# Nanobody mutations against an EfeO-type cupredoxin-like domain

The target is an EfeO-type cupredoxin-like domain-containing protein from the Terrabacteria group.

Target sequence: MAAAPAAHAARAAATKVTIAGFAYSPGTLTVGRGTTVTWTNTDAAPHTVTSEGGGPLRSATLRAGDSYTFTFNSPGTYSYFCTFHPHMHGTVVVR

Starting nanobody, numbered sequentially along the chain: QVKLEESGGGLVQAGGSLRLSCAASERTFNLNSAAWFRQAPGAEREFVAVITPKGDITYYADSVKGRFTISRDNAKVTVYLQMNNLKREDTAVYFCAVERNRRGSYGGGVDQYWGQGTQVTVSS

Structure prediction before any mutation:
């Protein structure tokens, strides 16, 4: 009864945030420096990933199925929101 | 509990215009973005347009851009969809929607509020 853990482990380098139900999931993501994060919009409505304040996150409009990718090299807390839905917030904590 | 009531649908010839209204029961509607969606027979519900709480940012599906205009009047707690140059493919039930983020530190839930829909039928 061999498990198949090796197939999953080989692809675990990238970290995903799913945009669904008008939320970023997970809403708070903690990663190490050098991590590449991919946001994918699975809602029919458009969304963005836009930094609060002067932060570096600045996606184009993400239509259904679109993705935005960013690599975090500096430690810090990176808050962001959707410009179409200003109460829709997320956070990446980089250590 | 927010109630949404769409109105303004009907039968119209191709090339014609209709204005849809979505009236909300509570002023807290004004704190949130509002959207129009539509669903044709046998199809999945599709996005049409969205407007931010202040009305300063809008976005449209490619299929309606340049023909439809979303607007809002927060004093009347109402969102509108002006539909011009209507085409047969615009035939659908049109739904007004608002999505409210719950307060929360993680993952934030969303309460979705939908109207009952208003039928738009475009004949040619």
């Amino acid at each position: 009864m061999a498990a198949a853990p090796a197939a999953h482990a080989a692809r675990a380098a990238a970290t995903k945030v799913t945009i669904a139900g008008f939320a970023y999931s997970p809403g708070t993501l903690t990663v190490g420096r050098g991590t590449t994060v991919t946001w994918t919009n699975t809602d029919a409505a458009p969304h963005t990933v836009t930094s609060e304040g002067g932060g570096p996150l600045r996606s184009a409009t993400l239509r259904a199925g679109d993705s935005y990718t960013f690599t975090f090299n500096s430690p810090g807390t990176y808050s962001y929101f959707c410009t179409f839905h200003p109460h829709m917030h997320g956070t990446v904590v980089v250590r | 509990q927010v109630k949404l009531e769409e109105s303004g649908g009907g039968l119209v010839q191709a090339g014609g215009s209709l204005r849809l209204s979505c009236a909300a029961s509570e002023r807290t509607f004004n704190l949130n973005s509002a959207a129009w969606f539509r669903q044709a027979p046998g199809a999945e519900r599709e996005f049409v347009a969205v407007i931010t709480p202040k009305g300063d940012i809008t976005y449209y599906a490619d299929s309606v851009k340049g023909r439809f205009t979303i607007s809002r009047d927060n004093a009347k707690v109402t969102v509108y969809l002006q539909m011009n140059n209507l085409k047969r493919e615009d035939t659908a039930v049109y739904f007004c929607a608002v999505e409210r983020n719950r307060r929360g530190s993680y993952g934030g839930g969303v309460d979705q509020y939908w109207g009952q829909g208003t039928q738009v039928t475009v004949s040619s």

Every structure and outcome here is computed, and none comes from a binding measurement.

## CDR2 and CDR1 at the target's Phe84 and His87

The first candidate carries the nanobody mutation Tyr59Val, and predicted affinity falls sharply. In the parent sequence, Tyr59 of CDR2 rests against the target's Pro46, Thr61 and Phe84. With valine, the complex cannot be modelled with confidence. A short, branched side chain probably cannot span the surface that the ring covers.

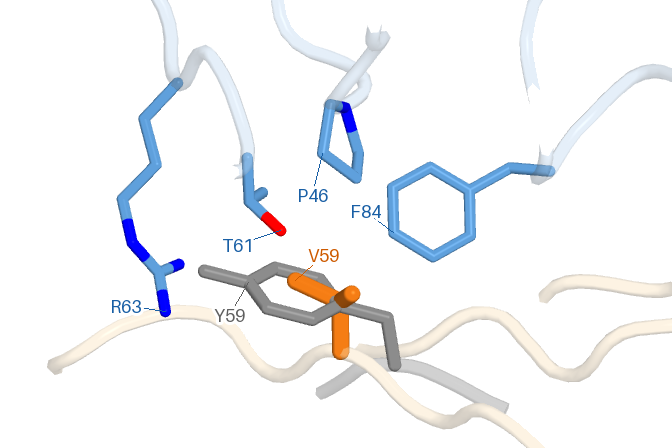
Tyr59Val beside target Pro46, Thr61, Arg63 and Phe84, with the old side chain gray, the new one orange and the target's residues blue. The close-ups each come from a single predicted structure, whose polar contacts are dashed; the text goes by what most predictions agree on, which may be fewer bonds.

Ser33Leu and Tyr59Ser together bring a large fall in predicted affinity. Ser33, in CDR1, normally hydrogen-bonds to the backbone of the target's Phe84. Leucine has no hydroxyl for that bond, and serine at 59 has no ring. No reliable binding arrangement emerges, and the blame cannot be divided between the mutations.

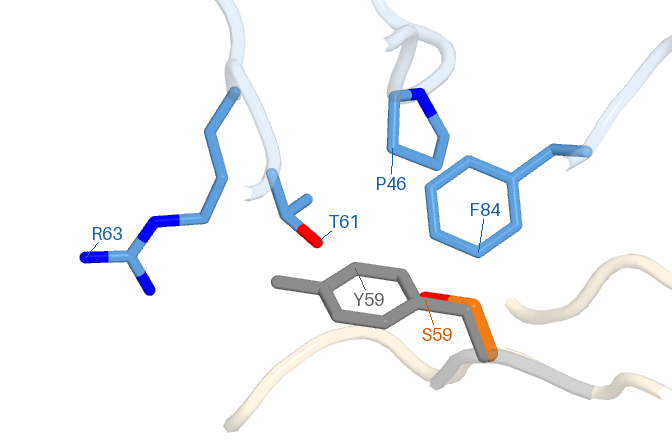
Tyr59Ser, laid onto the earlier design's pose, with target Pro46, Thr61, Arg63 and Phe84.

With Tyr59His, predicted affinity falls steeply. Histidine retains an aromatic ring, yet the model finds no convincing placement for the nanobody. Its smaller, more polar ring may be a poor partner for the target's Pro46 and Phe84.

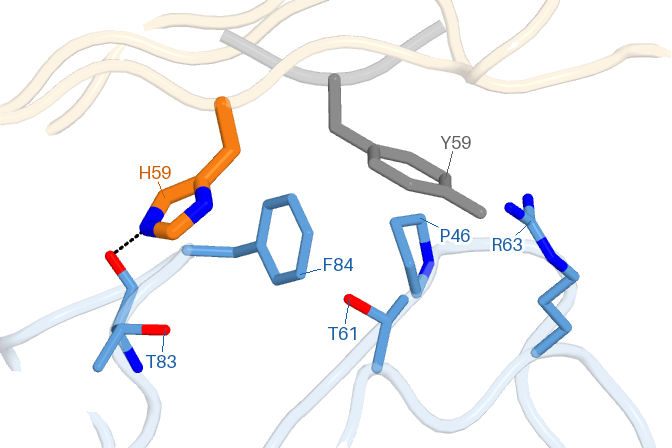
Tyr59His with target Pro46, Thr61, Arg63, Thr83 and Phe84.

Asn32Leu, in CDR1, raises predicted affinity. The asparagine only grazes the target's His87, and the leucine has no consistent contact with the target, so contacts do not explain the gain. An effect on the loop's own shape is possible. Leu32 joins the parent sequence.

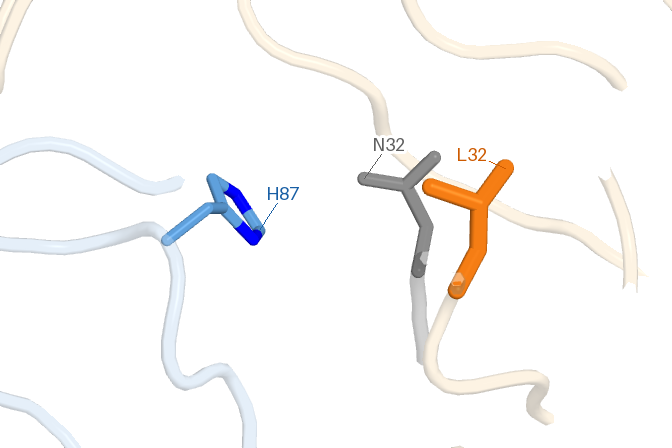
Asn32Leu with target His87.

## CDR3 beside the target's His87 and Phe22

Predicted affinity falls with Asn101Asp. Asn101 lies against the target's His87 and hydrogen-bonds to its backbone, whereas aspartate keeps no lasting contact. The nanobody's Glu99 gains a hydrogen bond to His87, but this does not compensate. The two side chains have nearly the same shape, so the negative charge may be what disrupts the packing.

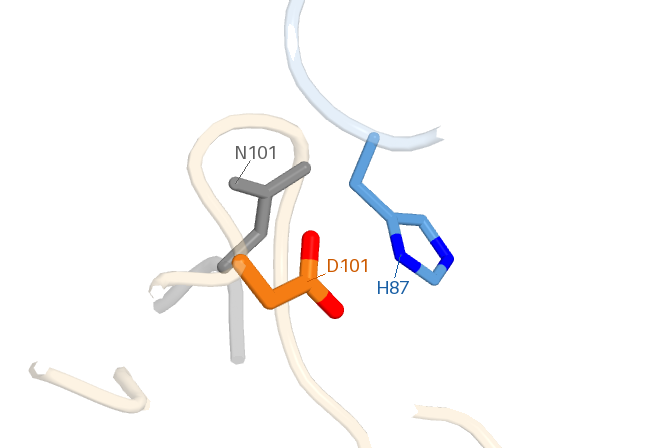
Asn101Asp with target His87.

Gly108Ile makes predicted affinity fall a long way. Glycine brushes the target's Ala23, and isoleucine brushes Phe22 as well, a difference too small to account for the result. Glycine allows backbone angles that other residues resist, and CDR3 may need that freedom here.

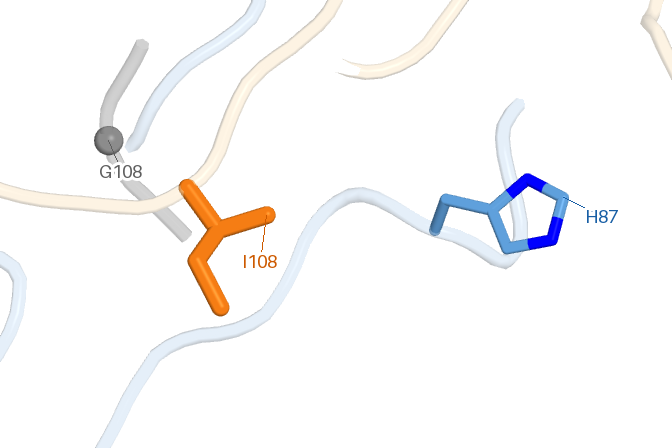
Gly108Ile with target His87.

For the candidate combining Glu99Asp and Tyr106Lys, predicted affinity falls heavily. Asp99 preserves the glutamate's contact with the target's Phe22 and adds packing and a hydrogen bond with His85. Neither residue at 106 engages the target steadily. The contacts leave the loss unexplained, and either mutation could be responsible.

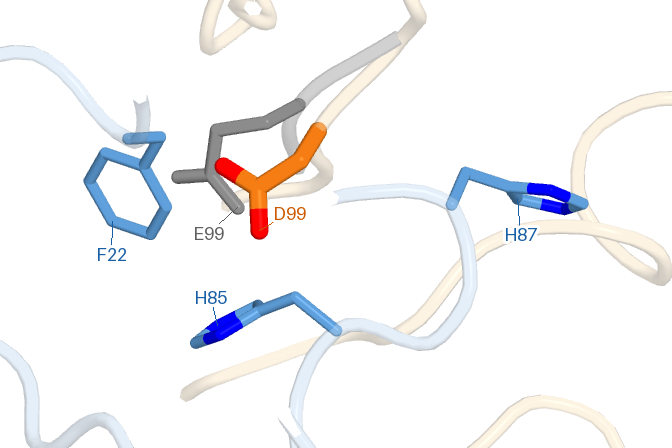
Glu99Asp with target Phe22, His85 and His87.

## Position 59 and the target's Pro46, Thr61 and Arg63

Pairing Tyr59Ser with Tyr106Gly gives a steep fall in predicted affinity. In the current parent sequence, Tyr59 makes its usual ring contacts and also hydrogen-bonds to the target's Arg63, while Tyr106 has no stable contact. The candidate's binding mode is unresolved. Losing the ring at 59 would fit the earlier results, though Tyr106Gly may contribute.

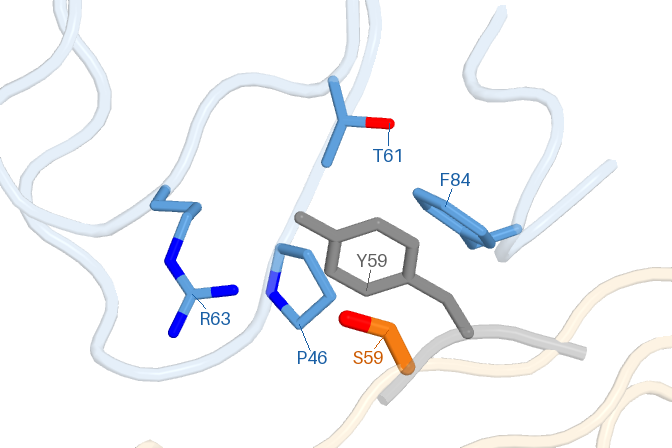
Tyr59Ser with target Pro46, Thr61, Arg63 and Phe84.

Under Tyr59Phe, predicted affinity falls, though less than with the other replacements at this position. Phenylalanine still sits against the target's Pro46, Thr61 and Phe84 but lacks the hydroxyl that bonds to Arg63. A new hydrogen bond from the backbone of the nanobody's Leu31 to the target's His87 does not make up the difference. The six-membered ring appears to hold the complex in place, with the hydroxyl adding a further benefit.

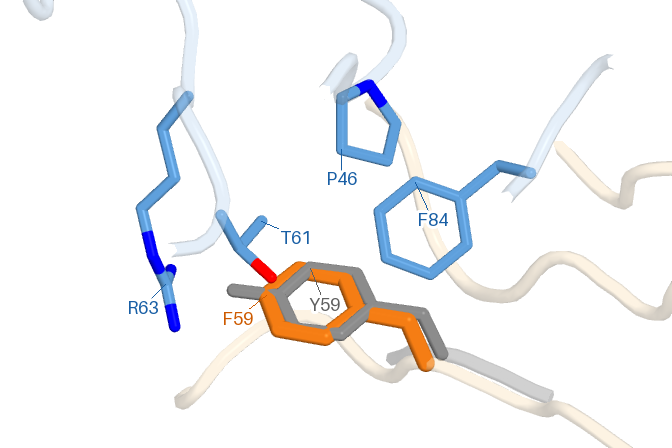
Tyr59Phe with target Pro46, Thr61, Arg63 and Phe84.

## CDR3 and CDR2 around the target's Gly21 and Phe84

Predicted affinity rises with Val110Ala. Valine leans on the target's Phe22, while alanine instead forms a backbone-to-backbone hydrogen bond with Gly21. The smaller side chain plausibly lets the main chains approach each other. Although the framework residue Phe47 loses contact with the target's Ala45, the trade is favorable, and Ala110 is carried forward.

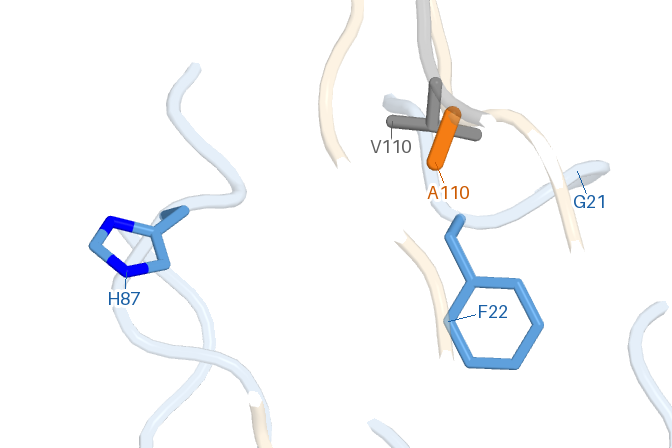
Val110Ala with target Gly21, Phe22 and His87.

Thr52His with Tyr59Leu causes a large fall in predicted affinity. Both original residues touch the target's Phe84, and without them the nanobody has no dependable modelled position. Leucine is hydrophobic but lacks tyrosine's flat face, and histidine may crowd the site. Their separate effects are unknown.

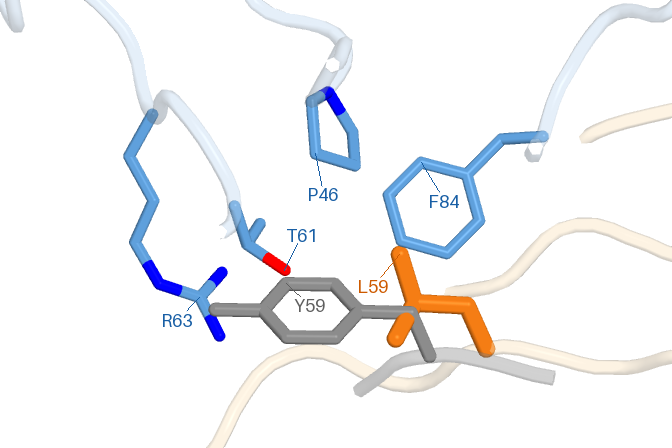
Tyr59Leu with target Pro46, Thr61, Arg63 and Phe84.

Gly107Ala leaves predicted affinity about the same. Glycine skims the target's Ala23, Tyr24, Gly27 and His89, and alanine keeps these faint contacts except for His89. There seems to be room for a methyl group but little for it to do, so Gly107 stays.

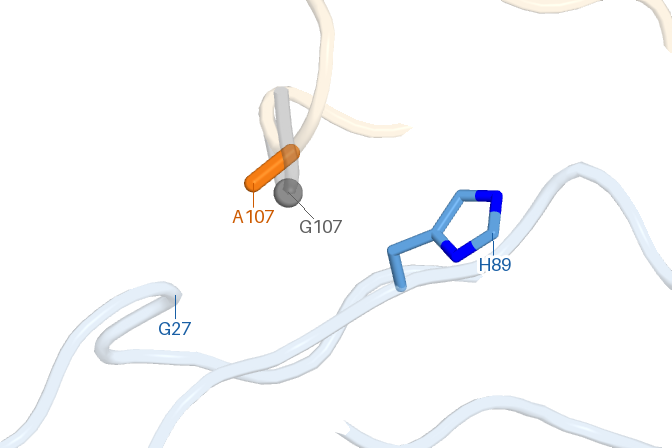
Gly107Ala with target Gly27 and His89.

## CDR1 and CDR3 along the target's Phe84 to His87 and Gly21 to Ala23

When Ser33Thr and Asn101Pro are combined, predicted affinity rises. Thr33 keeps the hydrogen bond to the backbone of the target's Phe84 and, with its extra methyl group, also meets His85. Pro101 gives up asparagine's hydrogen bond but stays against the target's His87, and it may stiffen CDR3. The nanobody's Ala110 also gains contact with the target's Phe22. Neither mutation can be credited alone, and both enter the parent sequence.

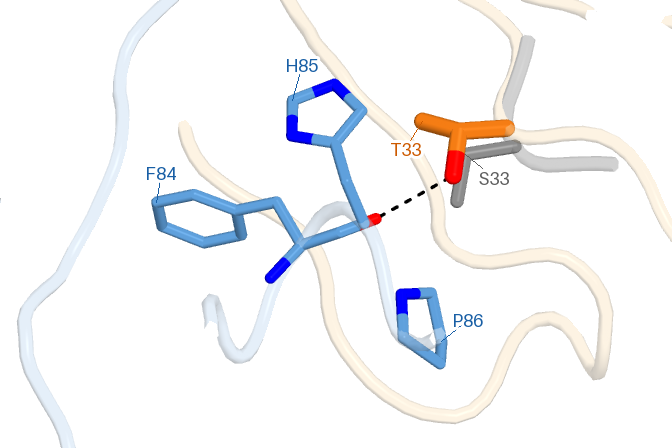
Ser33Thr with target Phe84, His85 and Pro86.

The double mutation Gly108Glu and Gly109Glu lowers predicted affinity. Both glycines touch the target only lightly. Glu109 settles against the target's Ala23, and Glu108 makes only glancing contacts with Phe22, Ala23 and His87, while the nanobody's Ala110 loses its packing with Phe22. Adjacent bulky, charged residues may distort this stretch of the loop.

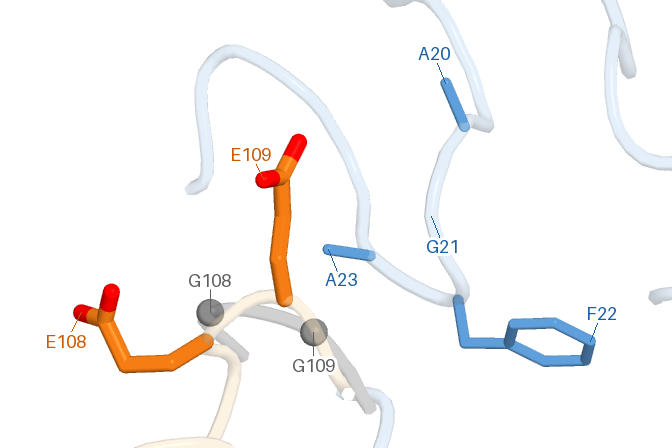
Gly108Glu and Gly109Glu with target Ala20, Gly21, Phe22 and Ala23.

## CDR2 around the target's Thr83 and Phe84

Predicted affinity holds roughly steady with Thr52Ala. Alanine touches the target's Phe84 as threonine does, and the nanobody's Ile57 picks up a contact with Thr83. Threonine's hydroxyl thus seems dispensable, but the parent sequence keeps Thr52.

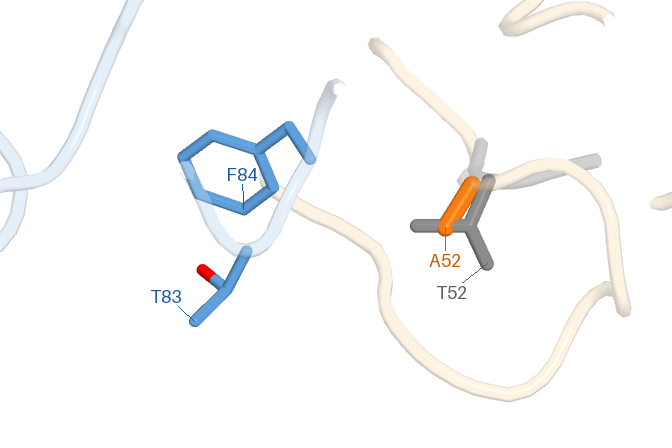
Thr52Ala with target Thr83 and Phe84.

Ile57Leu makes little difference to predicted affinity. Leucine maintains isoleucine's contact with the target's Phe84 and extends to Thr83. Either branching pattern apparently supplies enough hydrophobic surface, and Ile57 is retained.

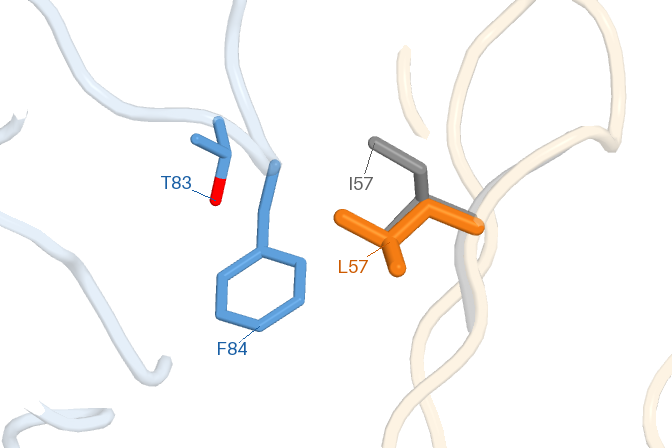
Ile57Leu with target Thr83 and Phe84.

## CDR3 near the target's Gly27 and Gly21

With Gly107Gln, predicted affinity is essentially unchanged. Glycine has only marginal contacts with the target's Ala23, Tyr24, His87 and His89. Glutamine reaches Gly27, lying against it and hydrogen-bonding to its backbone, and also bonds to Thr28. Such peripheral bonds may barely repay the cost of displacing water and fixing a flexible side chain. The mutation is not adopted.

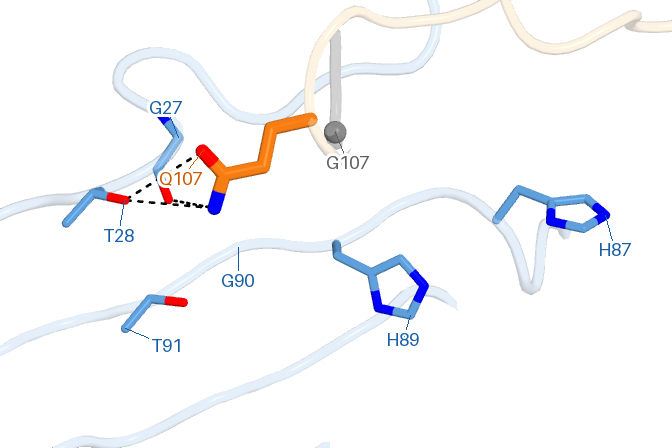
Gly107Gln with target Gly27, Thr28, His87, His89, Gly90 and Thr91.

Gly107Ser leaves predicted affinity about level with the parent sequence. Serine's slight contacts resemble glycine's, with the target's Gly27 in place of His87. Together with the alanine and glutamine results, this suggests a tolerant position, and glycine remains.

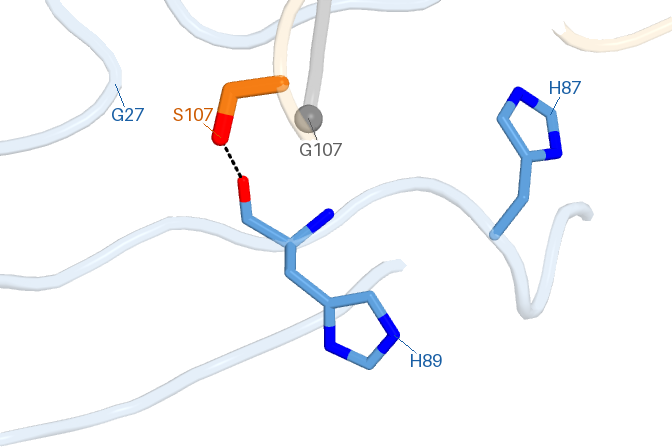
Gly107Ser with target Gly27, His87 and His89.

Ala110Lys produces a sharp fall in predicted affinity. Alanine has both the backbone hydrogen bond to the target's Gly21 and contact with Phe22. Lysine loses both, scarcely reaching Gly21, and the nanobody shifts on the target. A long, charged side chain probably prevents the close approach that alanine allows, so Ala110 stays.

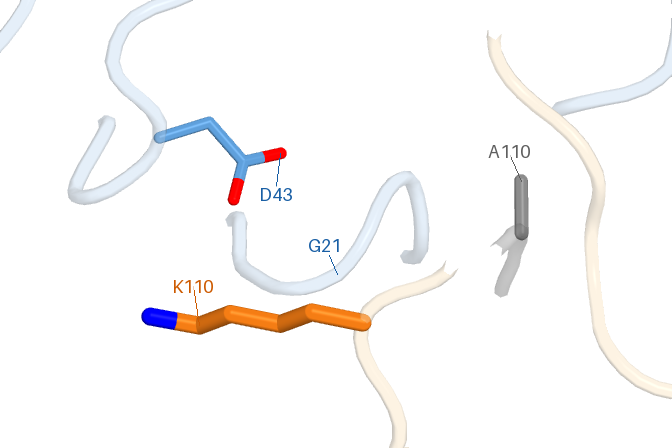
Ala110Lys, with the old binder laid onto the new pose, beside target Gly21 and Asp43.

## The resulting nanobody

The best design carries Asn32Leu, Ser33Thr, Asn101Pro and Val110Ala. Its predicted affinity is far above that of the starting nanobody, and its interface is modelled with confidence.

Final sequence: QVKLEESGGGLVQAGGSLRLSCAASERTFNLLTAAWFRQAPGAEREFVAVITPKGDITYYADSVKGRFTISRDNAKVTVYLQMNNLKREDTAVYFCAVERPRRGSYGGGADQYWGQGTQVTVSS

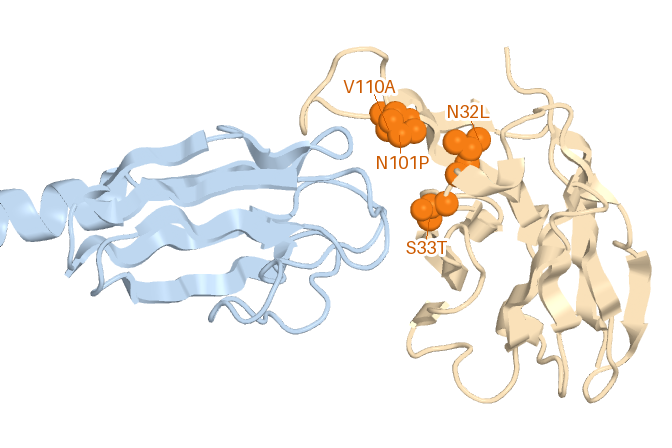
The whole final complex, with the target pale blue, the nanobody pale orange and the side chains that differ from the start as orange spheres.

## What the target wants from a binder

The predictions favor a binder that surrounds the target's Phe84. The nanobody's Val50, Thr52, Ile57 and Tyr59 do this, while Pro53 meets the target's Pro86. Position 59 is best served by tyrosine, which also covers the target's Pro46 and Thr61. Phenylalanine is a step down, and every candidate with a smaller residue there fares far worse. Alanine at 52 and leucine at 57 are each tolerated.

Along the target's Phe84 to His87 loop, the predictions favor a small hydroxyl-bearing residue at nanobody position 33 and an uncharged one at 101, with threonine and proline the best pair tried. Leucine is preferred to asparagine at 32, despite having no steady contact.

At the target's Gly21 and Phe22, a small residue at nanobody position 110 is favored, allowing a backbone hydrogen bond. The nanobody's Glu99 and Gln112 also lie against Phe22. In the framework, Phe37 and Phe47 cover the target's Ala44 to Pro46, and Asp62 forms a salt bridge with the target's Arg63, though these framework positions are untested.

On the nanobody, the predictions argue against aspartate at 101, lysine at 110, isoleucine at 108, glutamates at both 108 and 109, and the pairing of Asp99 with Lys106. Added contacts from position 107 bring no clear gain in predicted affinity.